The surface that this nanobody covered on its target, a DUF6221 family protein from Arthrobacter, consisted of two helical stretches and the proline-containing loop between them. Leucines, an isoleucine and a tryptophan lay there among polar and charged side chains.

Target sequence: MADIIEFLEARLSEDEAESLDSLEREPCPESWANIIATRILLECAVKRKIIAHFNRIDWDYEPAGDQDYMEKFLFIIAEPYMDHPDYQPDWRQ

Starting nanobody sequence: QLQLVESGGGLVQAGGSMRLSCAASRNIDNMVMGWHRQAPGKQRELVAKILLEITMYADSVKGRFTISRDNTKNTVYLQMNSLKVEDTAVYYCAALDAYEPEHYWGQGTQVTVSS

Co-folded model of the target and the binder:
């Protein structure tokens, strides 16, 4: 299996860096650039919590069906990145 | 509706320290909170802002000022160290809710740094 977590962490880091650069360059709090960057950063924080939760599961104590079900959440949050050249077609739902 | 109330301003000698507080009337966990200042005859300028664990500062205050927040108290702080006369201004607390885009401003608090 291609490493979906490694892929997601790379894409989230890219989104965060672009959004932080946008916030730093735009001092006006009312600008649409700040609103968009803020939303992206908040959504990245949620996606990182999902990845962290997945990484904390003790798979030795979980049924295999629960593992597949939880991994599907990672595939879902990867959908916005499906055009990236490192995206694996078998992650598509 | 969000109400922001600043406190902590006043007169301080150059080289001194001061902490500003901004109390919000409701939850600010997912808001961009910030401090702006306006010196006489100048435009209002960003001083610092905070979103989640991320802090950003104007170049003129980096290393001297620290923005922080306590979400359990709905309060944002600005710790100002090594104050300079050029830091004299009215300091405003600001909040942005990116999901219902509303901007909120406090009334401002005067900070005066004497030499």
């Amino acid at each position: 299996m291609a490493d979906i977590i490694e892929f997601l962490e790379a894409r989230l880091s890219e989104d965060e860096a672009e959004s932080l650069d946008s916030l730093e360059r735009e001092p006006c709090p009312e600008s649409w650039a700040n609103i968009i960057a803020t939303r992206i950063l908040l959504e990245c924080a949620v996606k990182r919590k999902i990845i962290a939760h997945f990484n904390r599961i003790d798979w030795d104590y979980e049924p295999a069906g629960d593992q597949d079900y939880m991994e599907k959440f990672l595939f879902i949050i990867a959908e916005p990145y499906m055009d990236h050249p490192d995206y694996q077609p078998d992650w598509r739902q | 509706q969000l109400q922001l109330v600043e406190s902590g301003g006043g007169l301080v000698q150059a080289g001194g320290s001061m902490r500003l507080s901004c109390a919000a009337s409701r939850n600010i966990d997912n808001m961009v909170m910030g401090w702006h200042r306006q010196a006489p005859g100048k435009q209002r300028e960003l001083v610092a802002k905070i979103l989640l664990e991320i802090t950003m500062y104007a170049d003129s205050v980096k290393g001297r000022f620290t923005i922080s927040r306590d979400n359990t108290k709905n309060t944002v702080y600005l710790q100002m160290n090594s104050l300079k006369v050029e830091d004299t201004a009215v300091y405003y607390c600001a909040a942005l809710d990116a999901y219902e885009p509303e901007h909120y401003w406090g009334q401002g608090t005067q900070v005066t740094v004497s030499s």

Residues were numbered sequentially along each chain, not by an antibody scheme; CDR1, CDR2 and CDR3 denote the nanobody's binding loops. Every structure, and every gain, loss or lack of change, was computed rather than measured. Each variant was made from, and compared with, the best design so far, initially the starting nanobody, which could not be placed reliably on the target.

## Variant 1

L52F/L96Y/Y99F put aromatic rings in place of leucines in CDR2 and CDR3 and removed a tyrosine hydroxyl in CDR3. What the old residues touched was unknown. The variant scored below the start and was set aside. Its placement was also uncertain, and no single swap could be blamed.

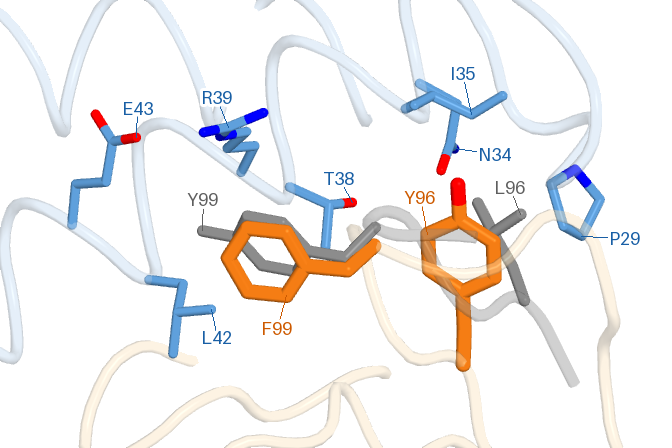
L96Y and Y99F near target Ile35, Thr38, Arg39 and Leu42, with old side chains gray, new ones orange and target residues blue. Here and below, any dashes link polar atoms that lie close in one sampled model; a bond that most other predictions lack is treated as absent in the text.

## Variant 2

K49I exchanged a CDR2 lysine, whose partners were undefined, for a branched hydrophobic residue. It was predicted to bind worse than the start. No dependable model of the complex emerged to explain why.

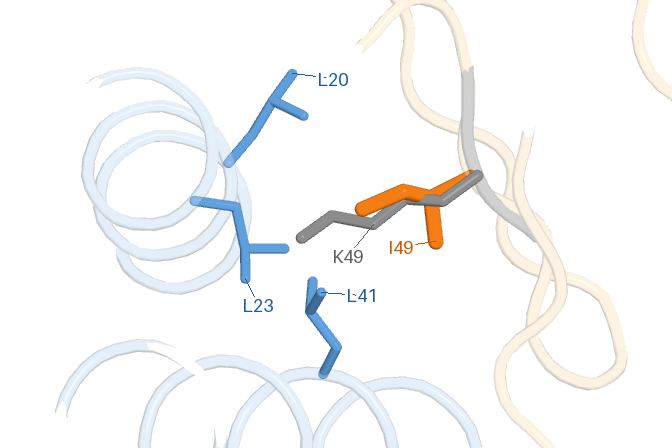
K49I near target Leu20, Leu23 and Leu41, with the old binder superimposed on the new pose.

## Variant 3

L51F/A98S/Y99F enlarged a CDR2 leucine, while adding one hydroxyl to CDR3 and removing another. None of the old residues had assignable contacts. This combination ranked below the start, and its uncertain position left the cause open.

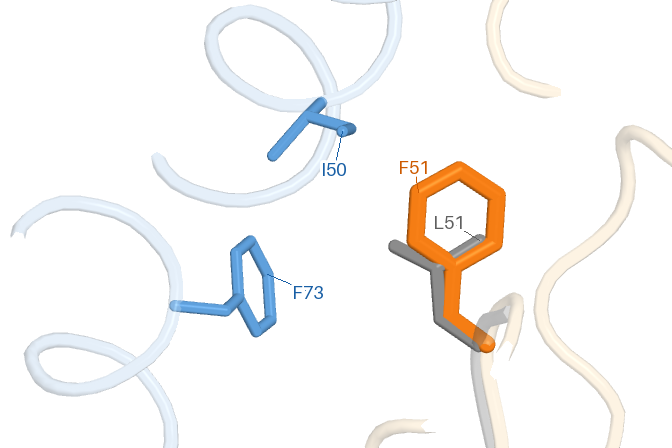
L51F near target Ile50 and Phe73, with the old binder superimposed on the new pose.

## Variant 4

H103V replaced a CDR3 histidine of unknown contacts with a smaller, nonpolar valine. The variant was predicted to bind better and became the best design so far. The nanobody now took up a credible position, with its Val103 against Pro29 and Glu30 of the target loop. A compact aliphatic group plausibly fitted beside the proline ring more easily than a polar imidazole.

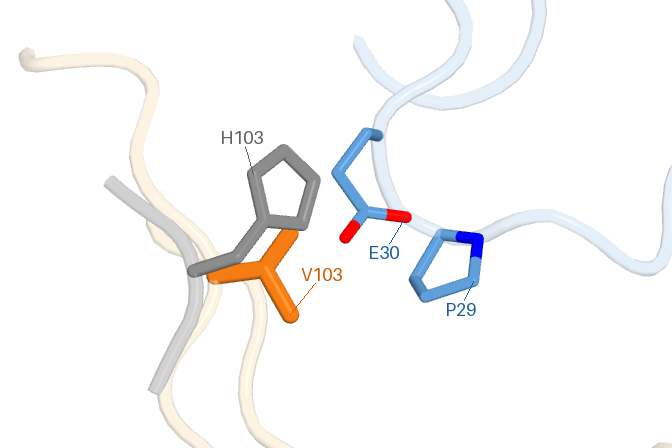
H103V beside target Pro29 and Glu30.

## Variant 5

L51K introduced a positive charge in CDR2 where leucine had nestled against target Thr38, Leu41 and Leu42. It scored far below the best design so far. The complex was no longer modelled with confidence, probably because lysine would have had to shed water to occupy a largely hydrophobic patch.

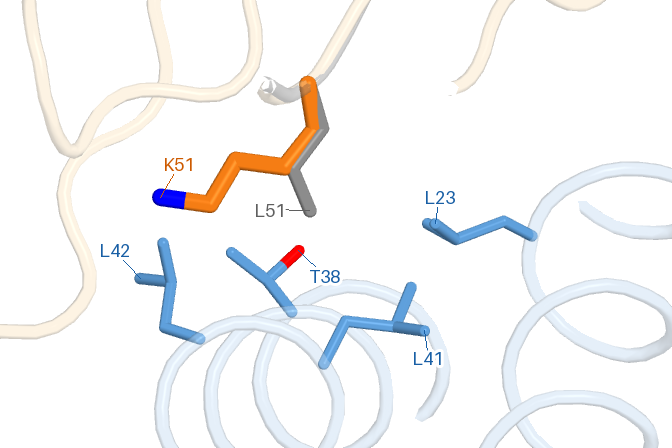
L51K near target Thr38, Leu41 and Leu42, with the variant superimposed on the earlier design's pose.

## Variant 6

N30G removed a CDR1 side chain that rested on target Leu42. Predicted binding was worse. Glycine only grazed that leucine, which suggested lost packing, although a more flexible loop may also have contributed.

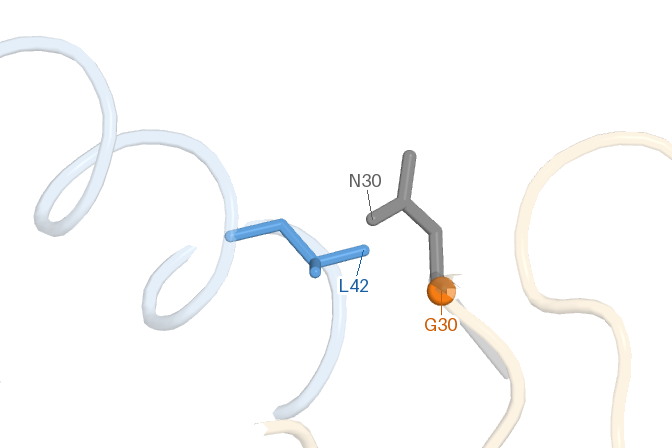
N30G beside target Leu42.

## Variant 7

Y99D substituted a short acid for the CDR3 tyrosine, which lay against target Arg39 and Leu42 and hydrogen-bonded to Glu43. The variant was predicted to bind far worse, and its placement became unreliable. The interface of this particular design may have depended on the ring's contacts, with too little support elsewhere to absorb their loss.

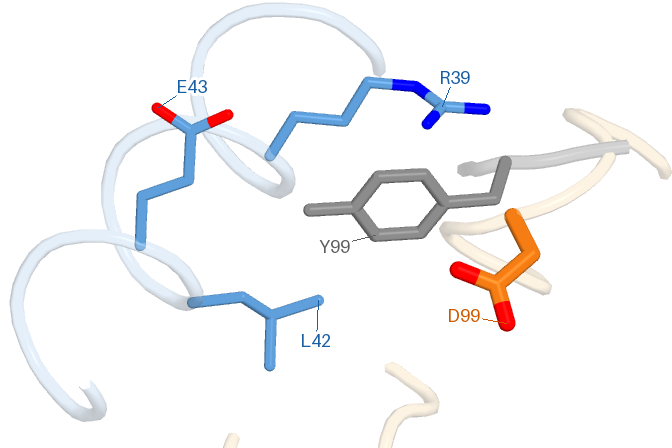
Y99D near target Arg39, Leu42 and Glu43.

## Variant 8

N30Q lengthened by one methylene the CDR1 amide that touched target Leu42. It scored about level with the best design so far and was not adopted. Glutamine met the same leucine, so the extra reach apparently added little.

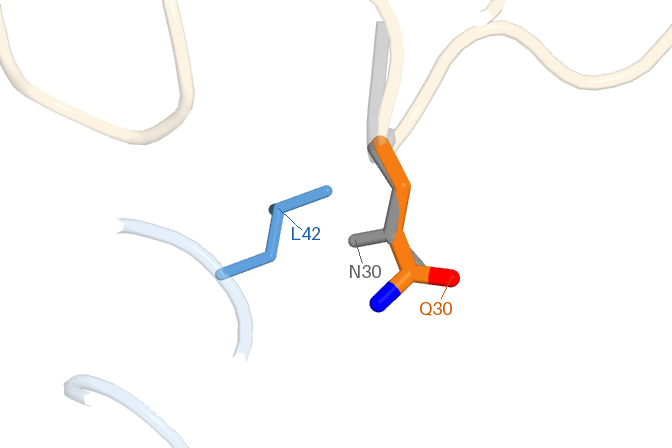
N30Q beside target Leu42.

## Variant 9

M56V shortened a CDR2 side chain in contact with target Leu23 and Glu24. The variant scored above the best design so far, and the swap was carried forward with H103V. Valine retained only the Glu24 contact, but the binder's Ile54 now reached target Leu41. The smaller residue may have let CDR2 settle more closely against the hydrophobic helix face.

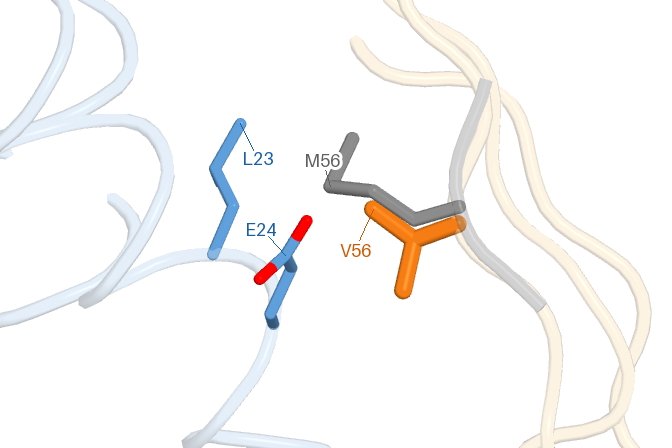
M56V beside target Leu23 and Glu24.

## Variant 10

V32Q/Y99A/E102Q altered CDR1 and CDR3 together. The binder's Val32 had touched target Thr38, its Tyr99 had leaned on target Arg39 and hydrogen-bonded to Glu43, and its Glu102 had no consistent partner. This variant was predicted to bind far better, and all three swaps were kept.

The new Gln32 hydrogen-bonded to target Asn34 and Thr38, while Ala99 only brushed target Arg39 and Gln102 remained without a steady contact. The binder's Val56 regained target Leu23, its Leu96 traded target Asn34 for Thr38, and its Ala98 traded target Ile35 for Arg39. Matching an amide to the helix's polar groups was a plausible source of the gain, as was the repacking of CDR3, but no swap was tested alone.

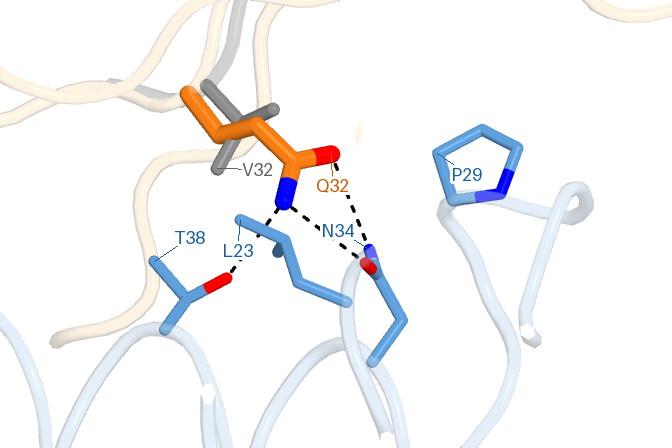
V32Q near target Leu23, Pro29, Asn34 and Thr38.

## Variant 11

Q32R/I54K/Q102E placed a charge in each binding loop. The binder's Gln32 had bonded to target Asn34 and Thr38, its Ile54 had covered target Leu20 and Leu41, and its Gln102 had no regular partner. The result fell far below the best design so far, with no trustworthy arrangement of the complex. Arginine may have disrupted the hydrogen bonds, or lysine may have been ill suited to the leucines; their effects could not be separated.

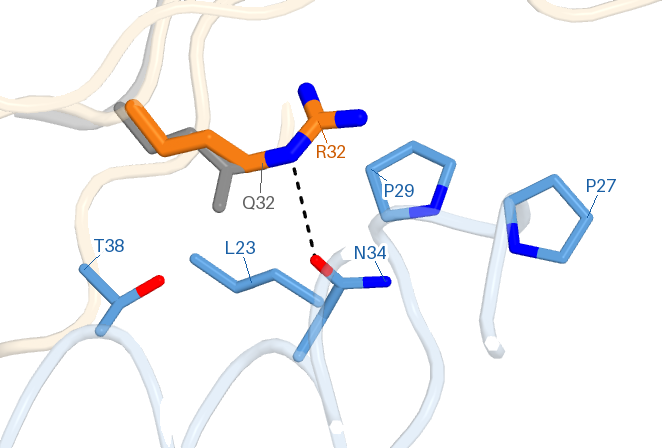
Q32R near target Pro29, Asn34 and Thr38.

## Variant 12

N30E/L51I/A98S changed three binder residues facing one helix. The asparagine had touched target Leu42, and the leucine Thr38, Leu41 and Leu42; the alanine had sat against Thr38 and Arg39, bonding to the latter through its backbone. Binding was predicted to be far worse. With the nanobody's position in doubt, no contacts identified the cause, though added charge, altered branching or a new hydroxyl could each have disturbed a close fit.

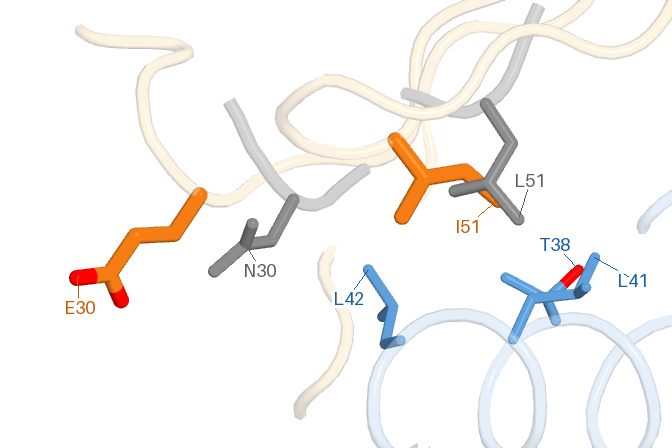
L51I and N30E near target Thr38, Leu41 and Leu42.

## Variant 13

L96D put a carboxylate where the CDR3 leucine had packed against target Ile35 and Thr38. The variant scored far below the best design so far and could not be positioned with confidence. Aspartate branches like leucine but is shorter and charged, so it probably gave up hydrophobic contact while being costly to bury.

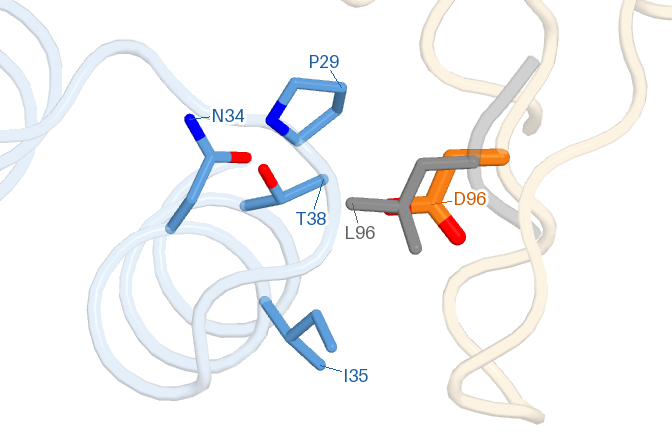
L96D near target Asn34, Ile35 and Thr38.

## Variant 14

K49M removed a CDR2 charge while preserving a long, unbranched chain. Lysine had lain along target Leu23 and hydrogen-bonded to Asn34 and to the backbones of Leu23 and Glu26. Predicted binding was essentially unchanged, and lysine was retained.

Methionine kept the Leu23 packing without the hydrogen bonds. Elsewhere, the binder's Trp105 gained packing against target Glu30, and its Val56 lost target Leu23. Lysine's bonds may have done little more than repay the cost of taking its charge out of water.

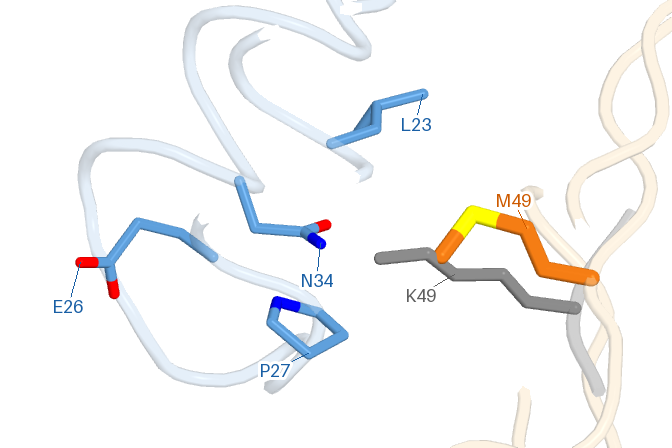
K49M near target Leu23, Glu26, Pro27 and Asn34.

## Variant 15

A98Y introduced a large ring in CDR3, where alanine had fitted against target Thr38 and Arg39 and made a backbone hydrogen bond to the arginine. It was predicted to bind worse. Tyrosine reached target Arg39 and Leu42, but the Thr38 contact and the hydrogen bond disappeared, suggesting that its bulk displaced the loop.

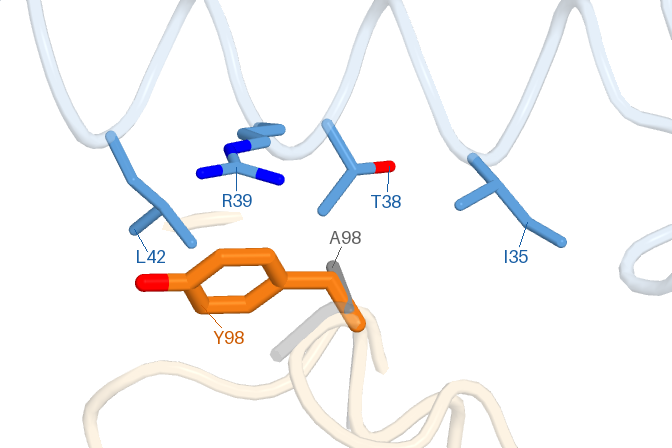
A98Y near target Ile35, Thr38, Arg39 and Leu42.

## Variant 16

L96H/A98R/P101G reworked CDR3, whose leucine had contacted target Ile35 and Thr38, its alanine Thr38 and Arg39, and its proline Trp32 and Ile35. The variant ranked far below the best design so far, and no convincing complex was obtained. Greater polarity, added bulk and a looser backbone were all possible causes.

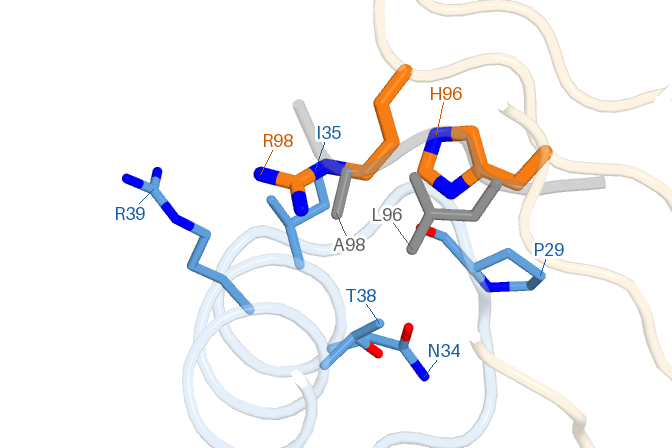
L96H and A98R near target Ile35, Thr38 and Arg39.

## Variant 17

A99D added an acid at a CDR3 position that had only skimmed target Arg39. It scored on a par with the best design so far and was not carried forward. Aspartate formed a salt bridge with that arginine, perhaps offset by lost hydration. The contrast with Y99D suggested that background mattered: that swap had removed a contacting ring, whereas this design already managed without one.

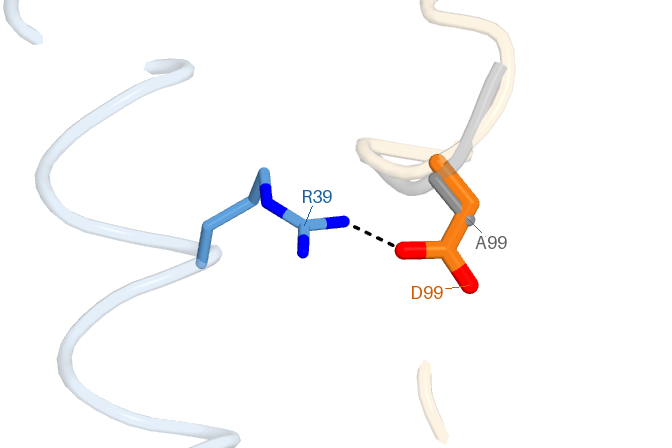
A99D beside target Arg39.

## Variant 18

L52P placed a proline in CDR2 where leucine had touched target Leu42. The variant was predicted to bind far worse. Proline preserved that contact, but the binder's Asn30 and Leu51 both lost target Leu42, and its Val56 lost target Leu23. Proline's restricted backbone probably reshaped the loop, spreading the damage beyond the swapped residue.

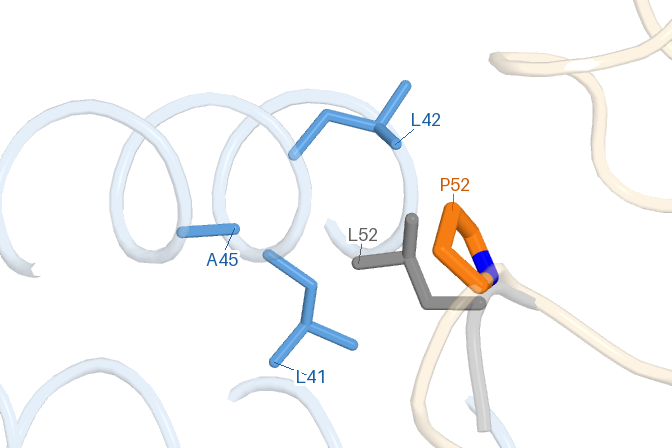
L52P near target Leu41, Leu42 and Ala45.

## Variant 19

N30V exchanged the CDR1 amide resting on target Leu42 for a nonpolar group. Predicted binding hardly moved, and asparagine stayed. Valine packed against the same leucine. Taken with N30G and N30Q, this implied that having a side chain there mattered more than its polarity.

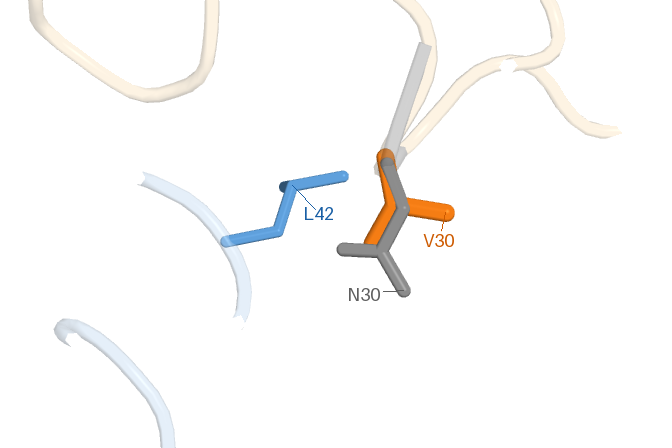
N30V beside target Leu42.

## What the target favored

The best design overall was variant 10, which carried V32Q/M56V/Y99A/E102Q/H103V relative to the start. It was predicted to bind far better than the starting nanobody, and its interface was modelled with confidence.

Final nanobody sequence: QLQLVESGGGLVQAGGSMRLSCAASRNIDNMQMGWHRQAPGKQRELVAKILLEITVYADSVKGRFTISRDNTKNTVYLQMNSLKVEDTAVYYCAALDAAEPQVYWGQGTQVTVSS

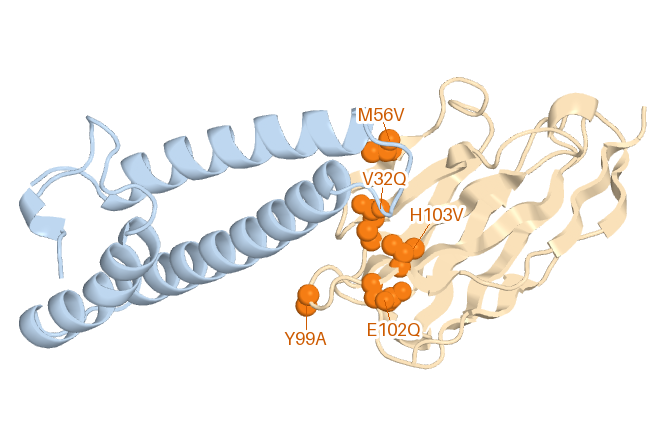
The final complex, with the target pale blue, the binder pale orange and side chains differing from the start as orange spheres.

The predictions favored aliphatic side chains over the helices: binder Leu51, Leu52 and Ile54 on the patch formed by target Leu20, Leu41 and Leu42, and binder Leu96 and Pro101 across target Trp32, Ile35 and Thr38. Within this packing, the best design offered a neutral amide, Gln32, to target Asn34 and Thr38. Compact residues were preferred at binder positions 56, 98 and 103, with Val103 joining framework His36, Leu46 and Trp105 around the target loop.

Other binder positions allowed some choice: asparagine, glutamine or valine at 30, lysine or methionine at 49, and, in the final background, alanine or aspartate at 99. The predictions argued against charge at 51 or 96, proline at 52, a bulky ring at 98 and glycine at 30.